# Editing a minibinder against a Chamaesiphon DUF4351 protein

The target is a DUF4351 domain-containing protein from an unclassified Chamaesiphon, and the sequence used here may be just one domain of it.

Target sequence: MGRNLALFQIRAIAKIVRLPTDSPYRQNALELFSNLKIVLENKQNKAPEETELMMNLSPLYLEQIDIATQKGRSEEGKSLIIRMLTRKLGTLDPNSIALINNLSLENIESLGDALLDFNTATDLTAWLDKSPRGIQ

The site is mostly helical and lies toward the N-terminal end, where hydrophobic side chains are interspersed with polar and charged ones. Our starting design is a 77-residue helical minibinder that cannot be placed on the target with any confidence.

Starting sequence: SKSEREELREIVEKAIEKAAEENPEIGEEAAAAIEKLEKAAEDDDEPKIAKALKELEKFKDNADLASTMIVILLAII

Folding the sequences together gives this model.
């Protein structure tokens, strides 16, 4: 990925942020940004402009999680969160996956916010244990 | 701008060529999708632009194409 590509991507983000929230453009762009964030998180030896691009992508990722949750599509929100957790922490244990699949819509949104700060699988299991609703 | 659009097209064409080395069918589909997006943008046809962008989502599992698709948005807006 060349330096010009990352700079063009940052400029595209700025333009998308200014679009009306009901624009069909904006929704399609959020999905593509979500994929780009995943690609960059897995890349080694990021250039400075790619690091800047990552900083611009985090707010859009959170907006996409909120949109999926608000539209009552909790299964899509769970799927996205499980994919992000897997890429960030590696293979999740089956118990953690089962607990995530049983989360309420509100807890899915909370997990989406919290996972940005996770560094290890233990951070996930600790978060799930602190959700005392028992899931069950 | 026109000069920016040409630069973006070259970047996208390189990504398509790289994807085609692994799967020529994917390269052909991506080239057709990008041409539809460019034509929709030249026509200033917002419904067609949105549809063409949605068609690009099928390439999201190809890392080079996914990381490049965003830049097309500069050519449209």
């Amino acid at each position: 990925m060349g330096r010009n590509l990352a700079l063009f991507q940052i400029r595209a983000i700025a333009k998308i942020v200014r679009l009306p929230t009901d624009s069909p453009y904006r929704q399609n762009a959020l999905e593509l940004f979500s994929n780009l964030k995943i690609v960059l998180e897995n890349k080694q030896n990021k250039a400075p402009e790619e690091t800047e691009l990552m900083m611009n992508l985090s707010p859009l990722y959170l907006e996409q999680i909120d949109i999926a949750t608000q539209k009552g599509r909790s299964e899509e929100g769970k799927s996205l969160i499980i994919r992000m957790l897997t890429r960030k922490l590696g293979t999740l244990d089956p118990n953690s996956i089962a607990l995530i699949n049983n989360l309420s819509l509100e807890n899915i949104e909370s997990l989406g916010d919290a996972l940005l700060d996770f560094n290890t699988a233990t951070d996930l299991t600790a978060w799930l244990d602190k959700s005392p609703r028992g899931i069950q | 701008s026109k000069s920016e659009r040409e630069e973006l097209r070259e970047i996208v064409e390189k990504a398509i060529e790289k994807a085609a080395e692994e799967n020529p069918e994917i390269g052909e589909e991506a080239a057709a999708a990008i041409e539809k997006l460019e034509k929709a943008a030249e026509d200033d046809d917002e419904p067609k632009i949105a549809k063409a962008l949605k068609e690009l989502e099928k390439f999201k599992d190809n890392a080079d194409l996914a990381s490049t698709m965003i830049v097309i948005l500069l050519a449209i807006i």

All structures and binding effects here are computed predictions, not experimental findings. Each trial edits the best design so far, called the template, and is compared with it. Edits always refer to binder residues.

## Trial 1: E4D, A66L and I70L

Our model suggests that E4D, A66L and I70L together enhance recognition of the target. The binder now takes up a definite position. In its helix 4, L66 rests against target L32 and L36, while L70 nestles among target Q9, A12, I13 and F33. In helix 1, D4 touches target F8 and forms a salt bridge with target R11.

The leucines plausibly supply a hydrophobic anchor, although this trial cannot divide the credit. All three edits enter the template.

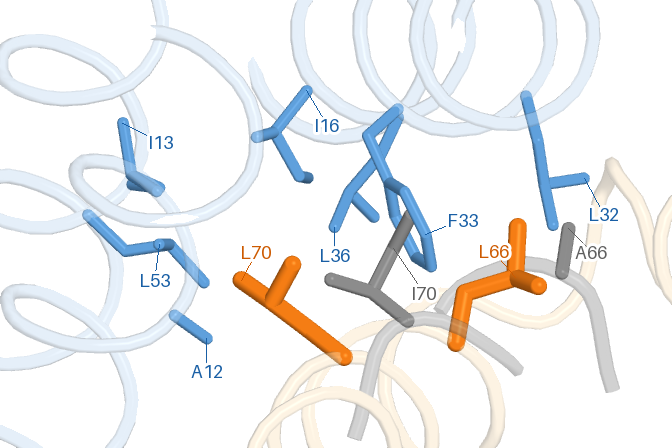
I70L and A66L near target A12, I13, L32, F33 and L36, with old side chains in gray, new ones in orange and target residues in blue. Dashes in these pictures mark polar contacts in a single prediction; some don't hold up in repeat predictions, and the text doesn't count them.

## Trial 2: L8I

Once L8I is made, the binder is predicted to grip the target more tightly than the template does. Both side chains lean on target F8 from helix 1. Elsewhere, binder L53 loses contact with target N28, and binder L74 loses a backbone hydrogen bond to target K15. Isoleucine, which branches closer to the backbone, may fit the aromatic ring better, but the contacts do not explain the gain. L8I is kept.

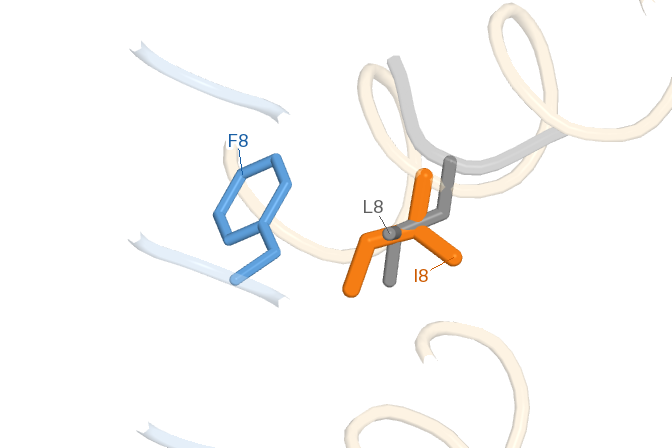
L8I beside target F8.

## Trial 3: S67A and I77L

With S67A and I77L included, the binder is expected to track the template closely. Position 67 in helix 4 retains its backbone hydrogen bond to target Q9, which evidently needs no serine hydroxyl. At the binder's tail, L77 still meets target K15 and Y25 but no longer reaches target L19. Neither edit is adopted.

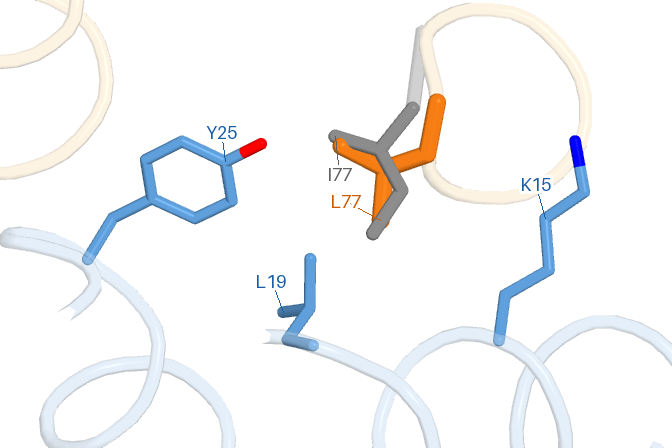
I77L with target K15, L19 and Y25.

## Trial 4: E46S and T68S

Introducing E46S and T68S sharply lowers the binder's predicted affinity. In helix 3, E46 lies against target P24 and Y25, whereas the shorter serine reaches only the proline. In helix 4, S68 grazes target L5 and Q9, where threonine has no lasting contact, and binder E7 stops packing against target N4. These shifts seem small for so large a drop, and neither edit is isolated. The template stays.

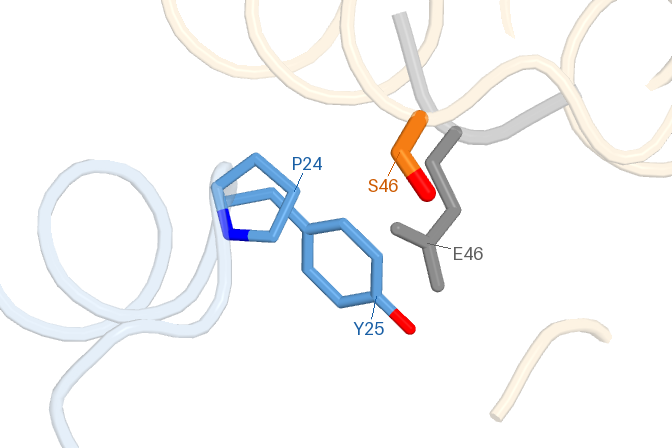
E46S next to target P24 and Y25.

## Trial 5: A63Y and D64H

Set against the template, A63Y with D64H is computed to bind far worse. In helix 4, tyrosine turns alanine's glancing contact with target L36, V39 and L40 into fuller packing and adds a hydrogen bond to target E50. However, H64 gives up aspartate's salt bridge to target K43, and binder L56 and V71 lose target L32 and L5, respectively. The local gains may come at the expense of the wider fit. Both edits are dropped.

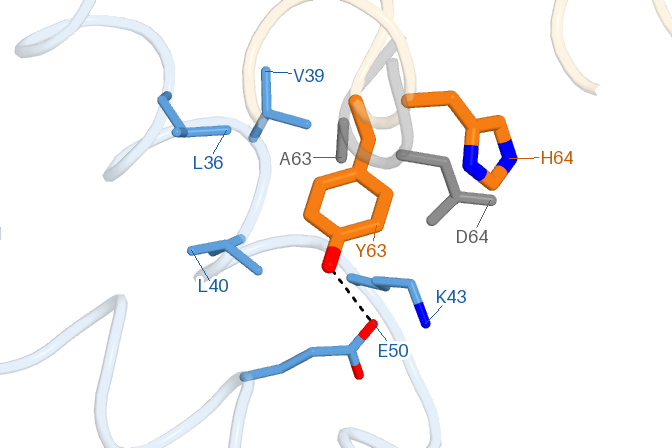
A63Y and D64H with target L36, V39, L40, K43 and E50.

## Trial 6: L66I and L73R

Our model suggests that L66I with L73R severely hinders recognition, leaving no reliable binding position. In the template's helix 4, L66 covers target L32 and L36, and L73 covers target I16 and F33. Burying arginine's charge on such an oily surface is probably costly, though reshaping position 66 could also contribute. Both leucines stay.

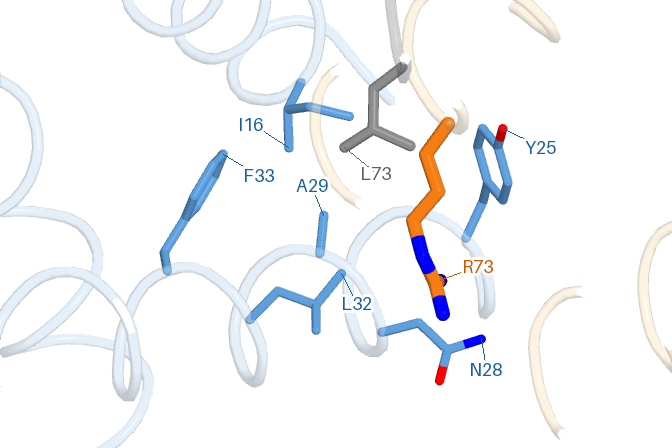
L73R among target I16, Y25, A29, L32 and F33.

## Trial 7: D64L

Once D64L is made, the binder is expected to hold the target more loosely than the template does. Aspartate pairs with target K43 but also sits near the like charge of target E50. Leucine removes both interactions and lies against target E49 and E50, while binder K60 loses its backbone hydrogen bond to target N35. This charged patch seems a poor home for a hydrophobic side chain, and D64 remains.

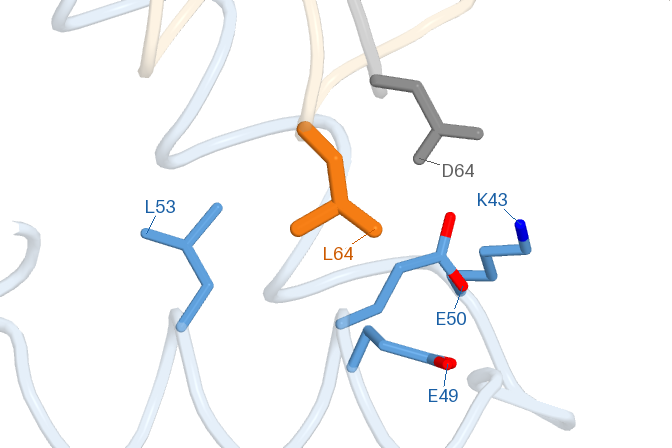
D64L near target K43, E49 and E50.

## Trial 8: I8L, I49F and L56M

With I8L, I49F and L56M included, the binder is predicted to fall far short of the template, and its placement becomes uncertain. I8L undoes the earlier gain beside target F8. The other edits alter helix 3, where I49 meets target Y25 and L56 meets target L32. A bulkier ring and a longer chain may disturb that packing, but the effects cannot be separated. None is kept.

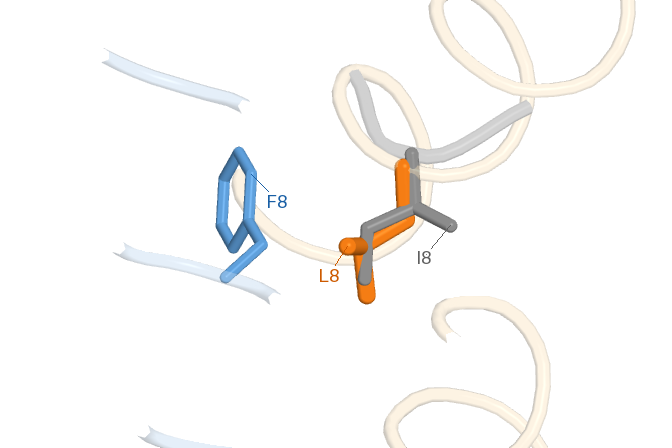
I8L beside target F8.

## Trial 9: A50N, A63N and V71M

Introducing A50N, A63N and V71M greatly lowers predicted affinity, and no convincing complex emerges. In the template, A50 sits against target Y25, A63 brushes target L36, V39 and L40, and V71 in helix 4 fits against target L5, F8 and Q9. Every replacement is larger, and the asparagines are polar, so crowding and unsatisfied polar groups are both possible causes. The template is unchanged.

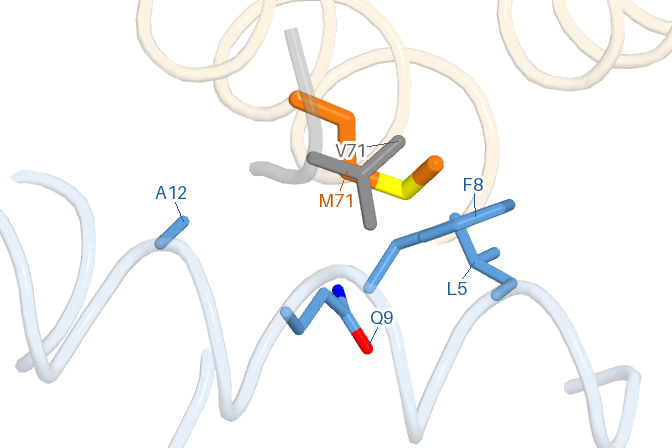
V71M with target L5, F8, Q9 and A12.

## Trial 10: D64R and L74F

For D64R with L74F, the prediction is much weaker binding than the template's. Arginine forfeits the salt bridge to target K43 and only skims target E49 and E50. In helix 4, L74 contacts target F8, R11 and K15, while phenylalanine shifts to target A12, K15 and I16. Binder L70 also loses target A12, hinting that the ring displaces its neighbors. Either edit could be responsible, and both are discarded.

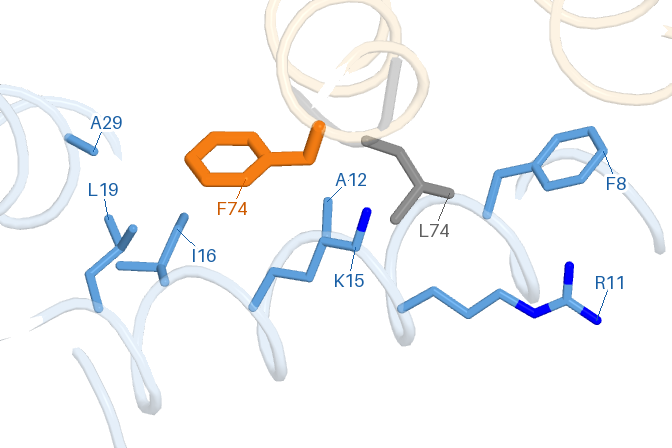
L74F among target F8, R11, A12, K15 and I16.

## Trial 11: L66A

Our model suggests that L66A strongly hinders recognition of the target. Leucine spans target L32 and L36, but alanine hardly reaches the first of them. Binder S67 and L70 pick up contacts with that patch, while the polar links to target N35 and K43 disappear.

This reversal isolates one edit from trial 1 and suggests that leucine's bulk helps seat the surrounding interface. L66 stays.

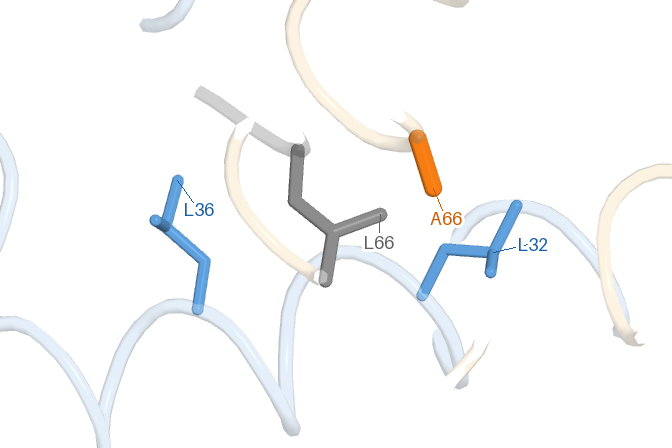
L66A opposite target L32 and L36.

## Trial 12: D4N

Once D4N is made, the modelled grip is about as tight as the template's. Asparagine resembles aspartate in size but has no charge, so the salt bridge to target R11 goes, leaving only faint contact with target F8 and R11. That bridge appears dispensable, perhaps because water competes for both partners. The template retains D4.

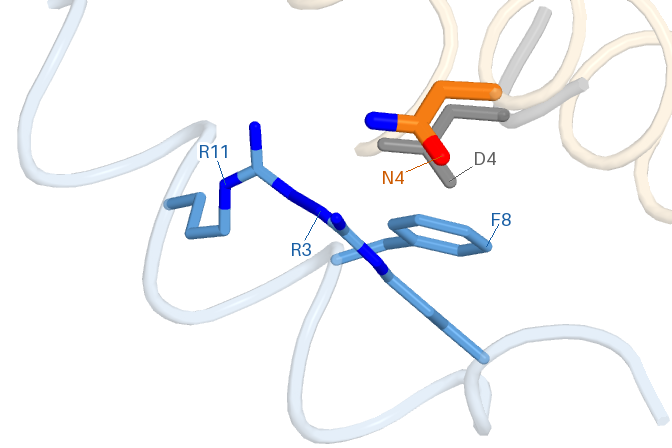
D4N near target R3, F8 and R11.

## Trial 13: E46D, L53M and V71A

As long as E46D, L53M and V71A are included, the binder is expected to underperform the template badly, with no dependable placement. In the template, E46 and L53 of helix 3 together cover target P24, Y25 and A29, and V71 covers target L5, F8 and Q9. Shortening two side chains and making another more flexible may loosen both patches at once. All three edits are dropped.

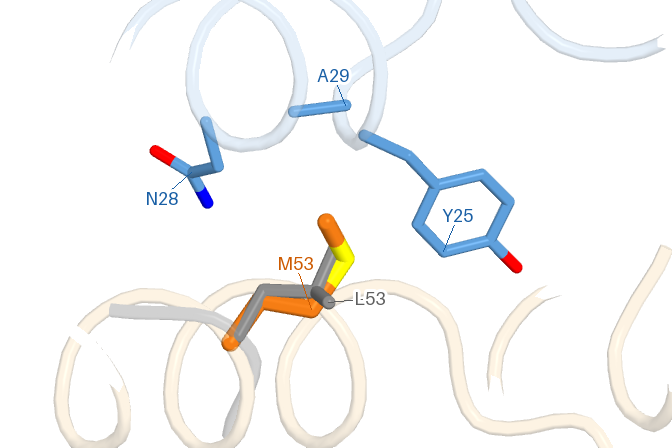
L53M with target Y25, N28 and A29.

## Trial 14: L73F

Introducing L73F lowers the binder's predicted affinity. Leucine touches target I16 and F33. Phenylalanine keeps the first but trades the second for target L19, Y25 and A29. Reaching more residues need not mean fitting better, and this position seems to prefer leucine's shape as well as its hydrophobicity. L73 remains.

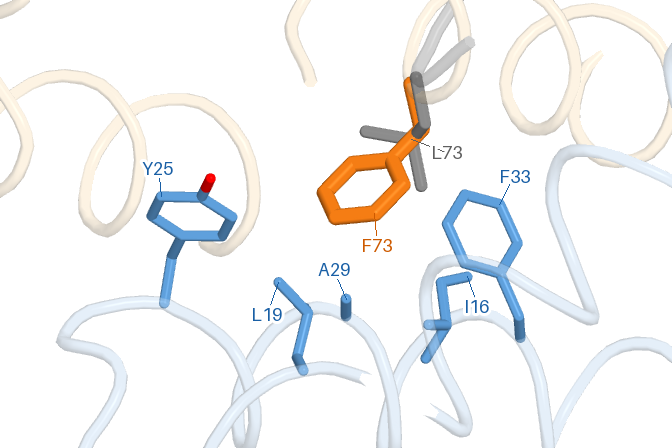
L73F among target I16, L19, Y25, A29 and F33.

## Trial 15: E7R and L70K

Compared with the template, E7R with L70K is computed to bind far worse and finds no settled position. E7 in helix 1 normally hydrogen-bonds to target N4 and touches target F8, while L70 is surrounded by target Q9, A12, I13 and F33. A lysine charge in that largely nonpolar pocket is a likely problem, though this trial alone cannot show it. Neither edit is kept.

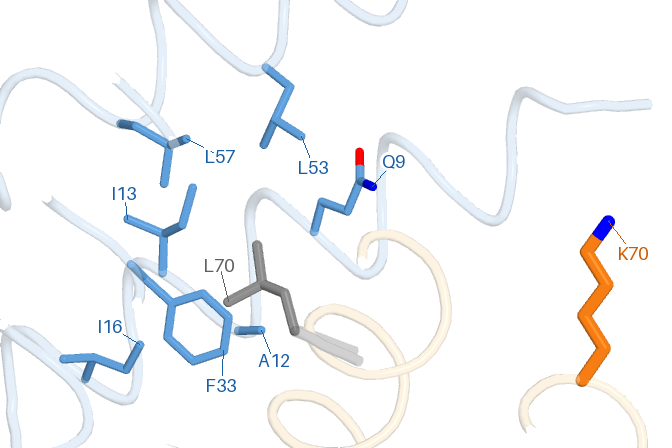
L70K, laid onto the template's pose, with target Q9, A12, I13, I16 and F33.

## Trial 16: E7R and M69F

Our model suggests that E7R with M69F leaves recognition essentially unaffected. R7 keeps target F8 but loses target N4, and F69 in helix 4 makes fuller contact with target F33 than methionine does. The salt bridge to target K43 and some contacts with target Q9 also go, so gains and losses may cancel. Tolerance of E7R here points toward L70K as the trouble in the previous trial. The template stays.

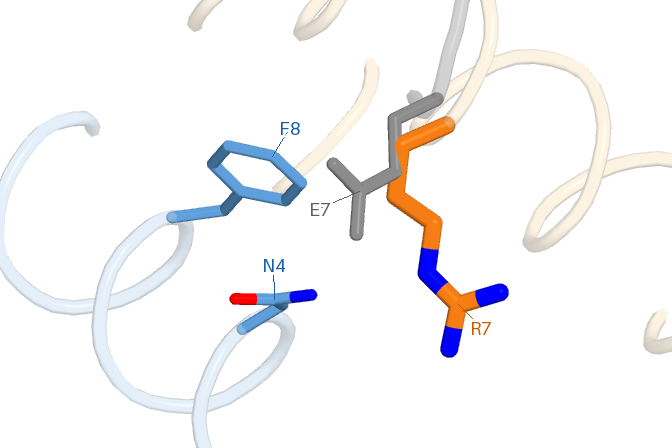
E7R beside target N4 and F8.

## Trial 17: E57R and T68S

Once E57R and T68S are made, the binder is predicted to grip more tightly than the template does. In helix 3, E57 holds a negative charge close to target E31. Arginine removes that repulsion and lightly touches target E31 and L32. Position 68 has no stable target contact before or after, and binder V71 loses target L5.

Better charge matching is the likeliest explanation, though it is not tested alone. Both edits carry forward, and the presence of T68S here casts suspicion on E46S in trial 4.

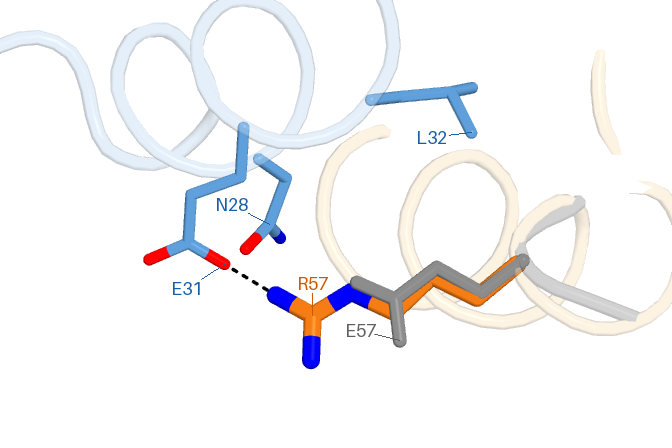
E57R near target N28, E31 and L32.

## Trial 18: A50K and M69L

With A50K and M69L included, the binder is expected to outbind the template. Position 50 in helix 3 moves its packing from target Y25 to P24 and keeps its backbone hydrogen bond to target N28. Neither side chain at position 69 holds a steady target contact.

Binder I49, L53 and I76 gain target P24, N28 and Y25, respectively, while binder E7, E46 and I77 give up some contact. The pair may help the binder settle around the target's P24 loop. Both edits join the template.

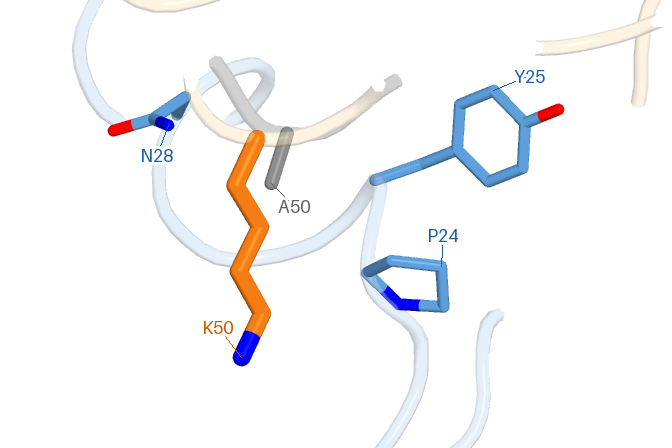
A50K with target P24, Y25 and N28.

## Trial 19: K50L and I77L

Introducing K50L and I77L lowers predicted affinity. L50 lies against target P24 and Y25 but lacks the backbone hydrogen bond to target N28, and binder E46 and I49 lose target P24. L77 gains a backbone hydrogen bond to target K15 and again misses target L19. Since I77L is tolerated in trial 3, K50L is the more likely cause, although the background differs. Neither is adopted.

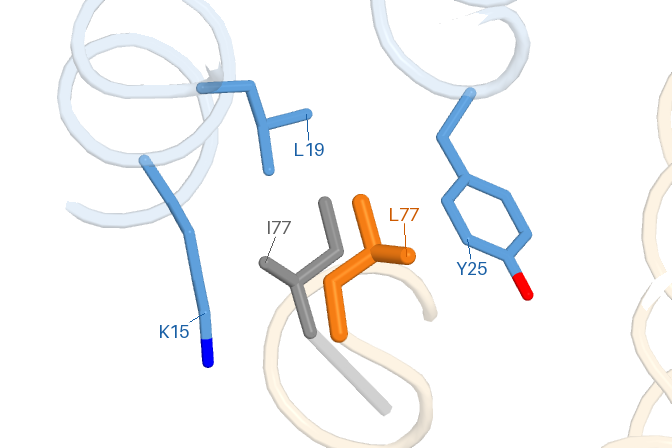
I77L alongside target K15, L19 and Y25.

## The final design

The best design comes from trial 18 and carries E4D, L8I, A50K, E57R, A66L, T68S, M69L and I70L. It is predicted to bind far better than the start, with a confidently modelled interface in which binder R57 forms a salt bridge to target E31.

Final sequence: SKSDREEIREIVEKAIEKAAEENPEIGEEAAAAIEKLEKAAEDDDEPKIKKALKELRKFKDNADLLSSLLVILLAII

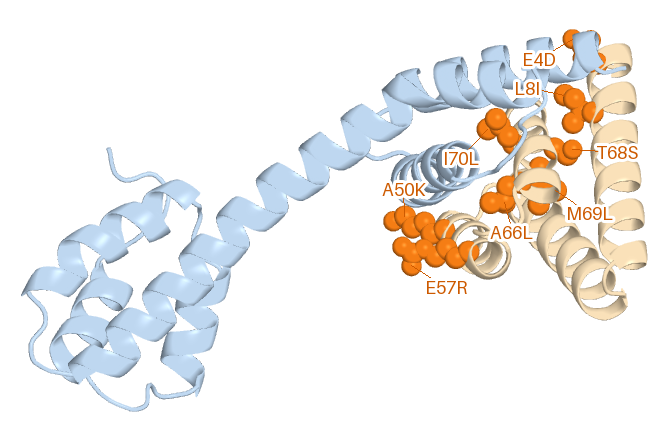
The whole final complex, with the target in pale blue, the binder in pale orange and side chains that differ from the start as orange spheres.

## What this target wants from a binder

The predictions favor an aliphatic face on binder helix 4: L66 against target L32 and L36, L70 against target A12, I13 and F33, and L73 against target I16 and F33. Binder V71 and L74 extend this face to target F8, where helix 1 does better with isoleucine than leucine at position 8.

Along helix 3, the favored design sets I49, L53 and L56 against target Y25 and L32, with the long side chains of E46 and K50 beside target P24. Complementary charges flank the packing, with R57 facing target E31 and D64 facing target K43. The charge at binder position 4 appears optional.

The predictions argue most directly against alanine at binder position 66, phenylalanine at 73 and leucine at 64. Combined edits also suggest avoiding positive charges at 70 and 73, and resizing several packed side chains at once.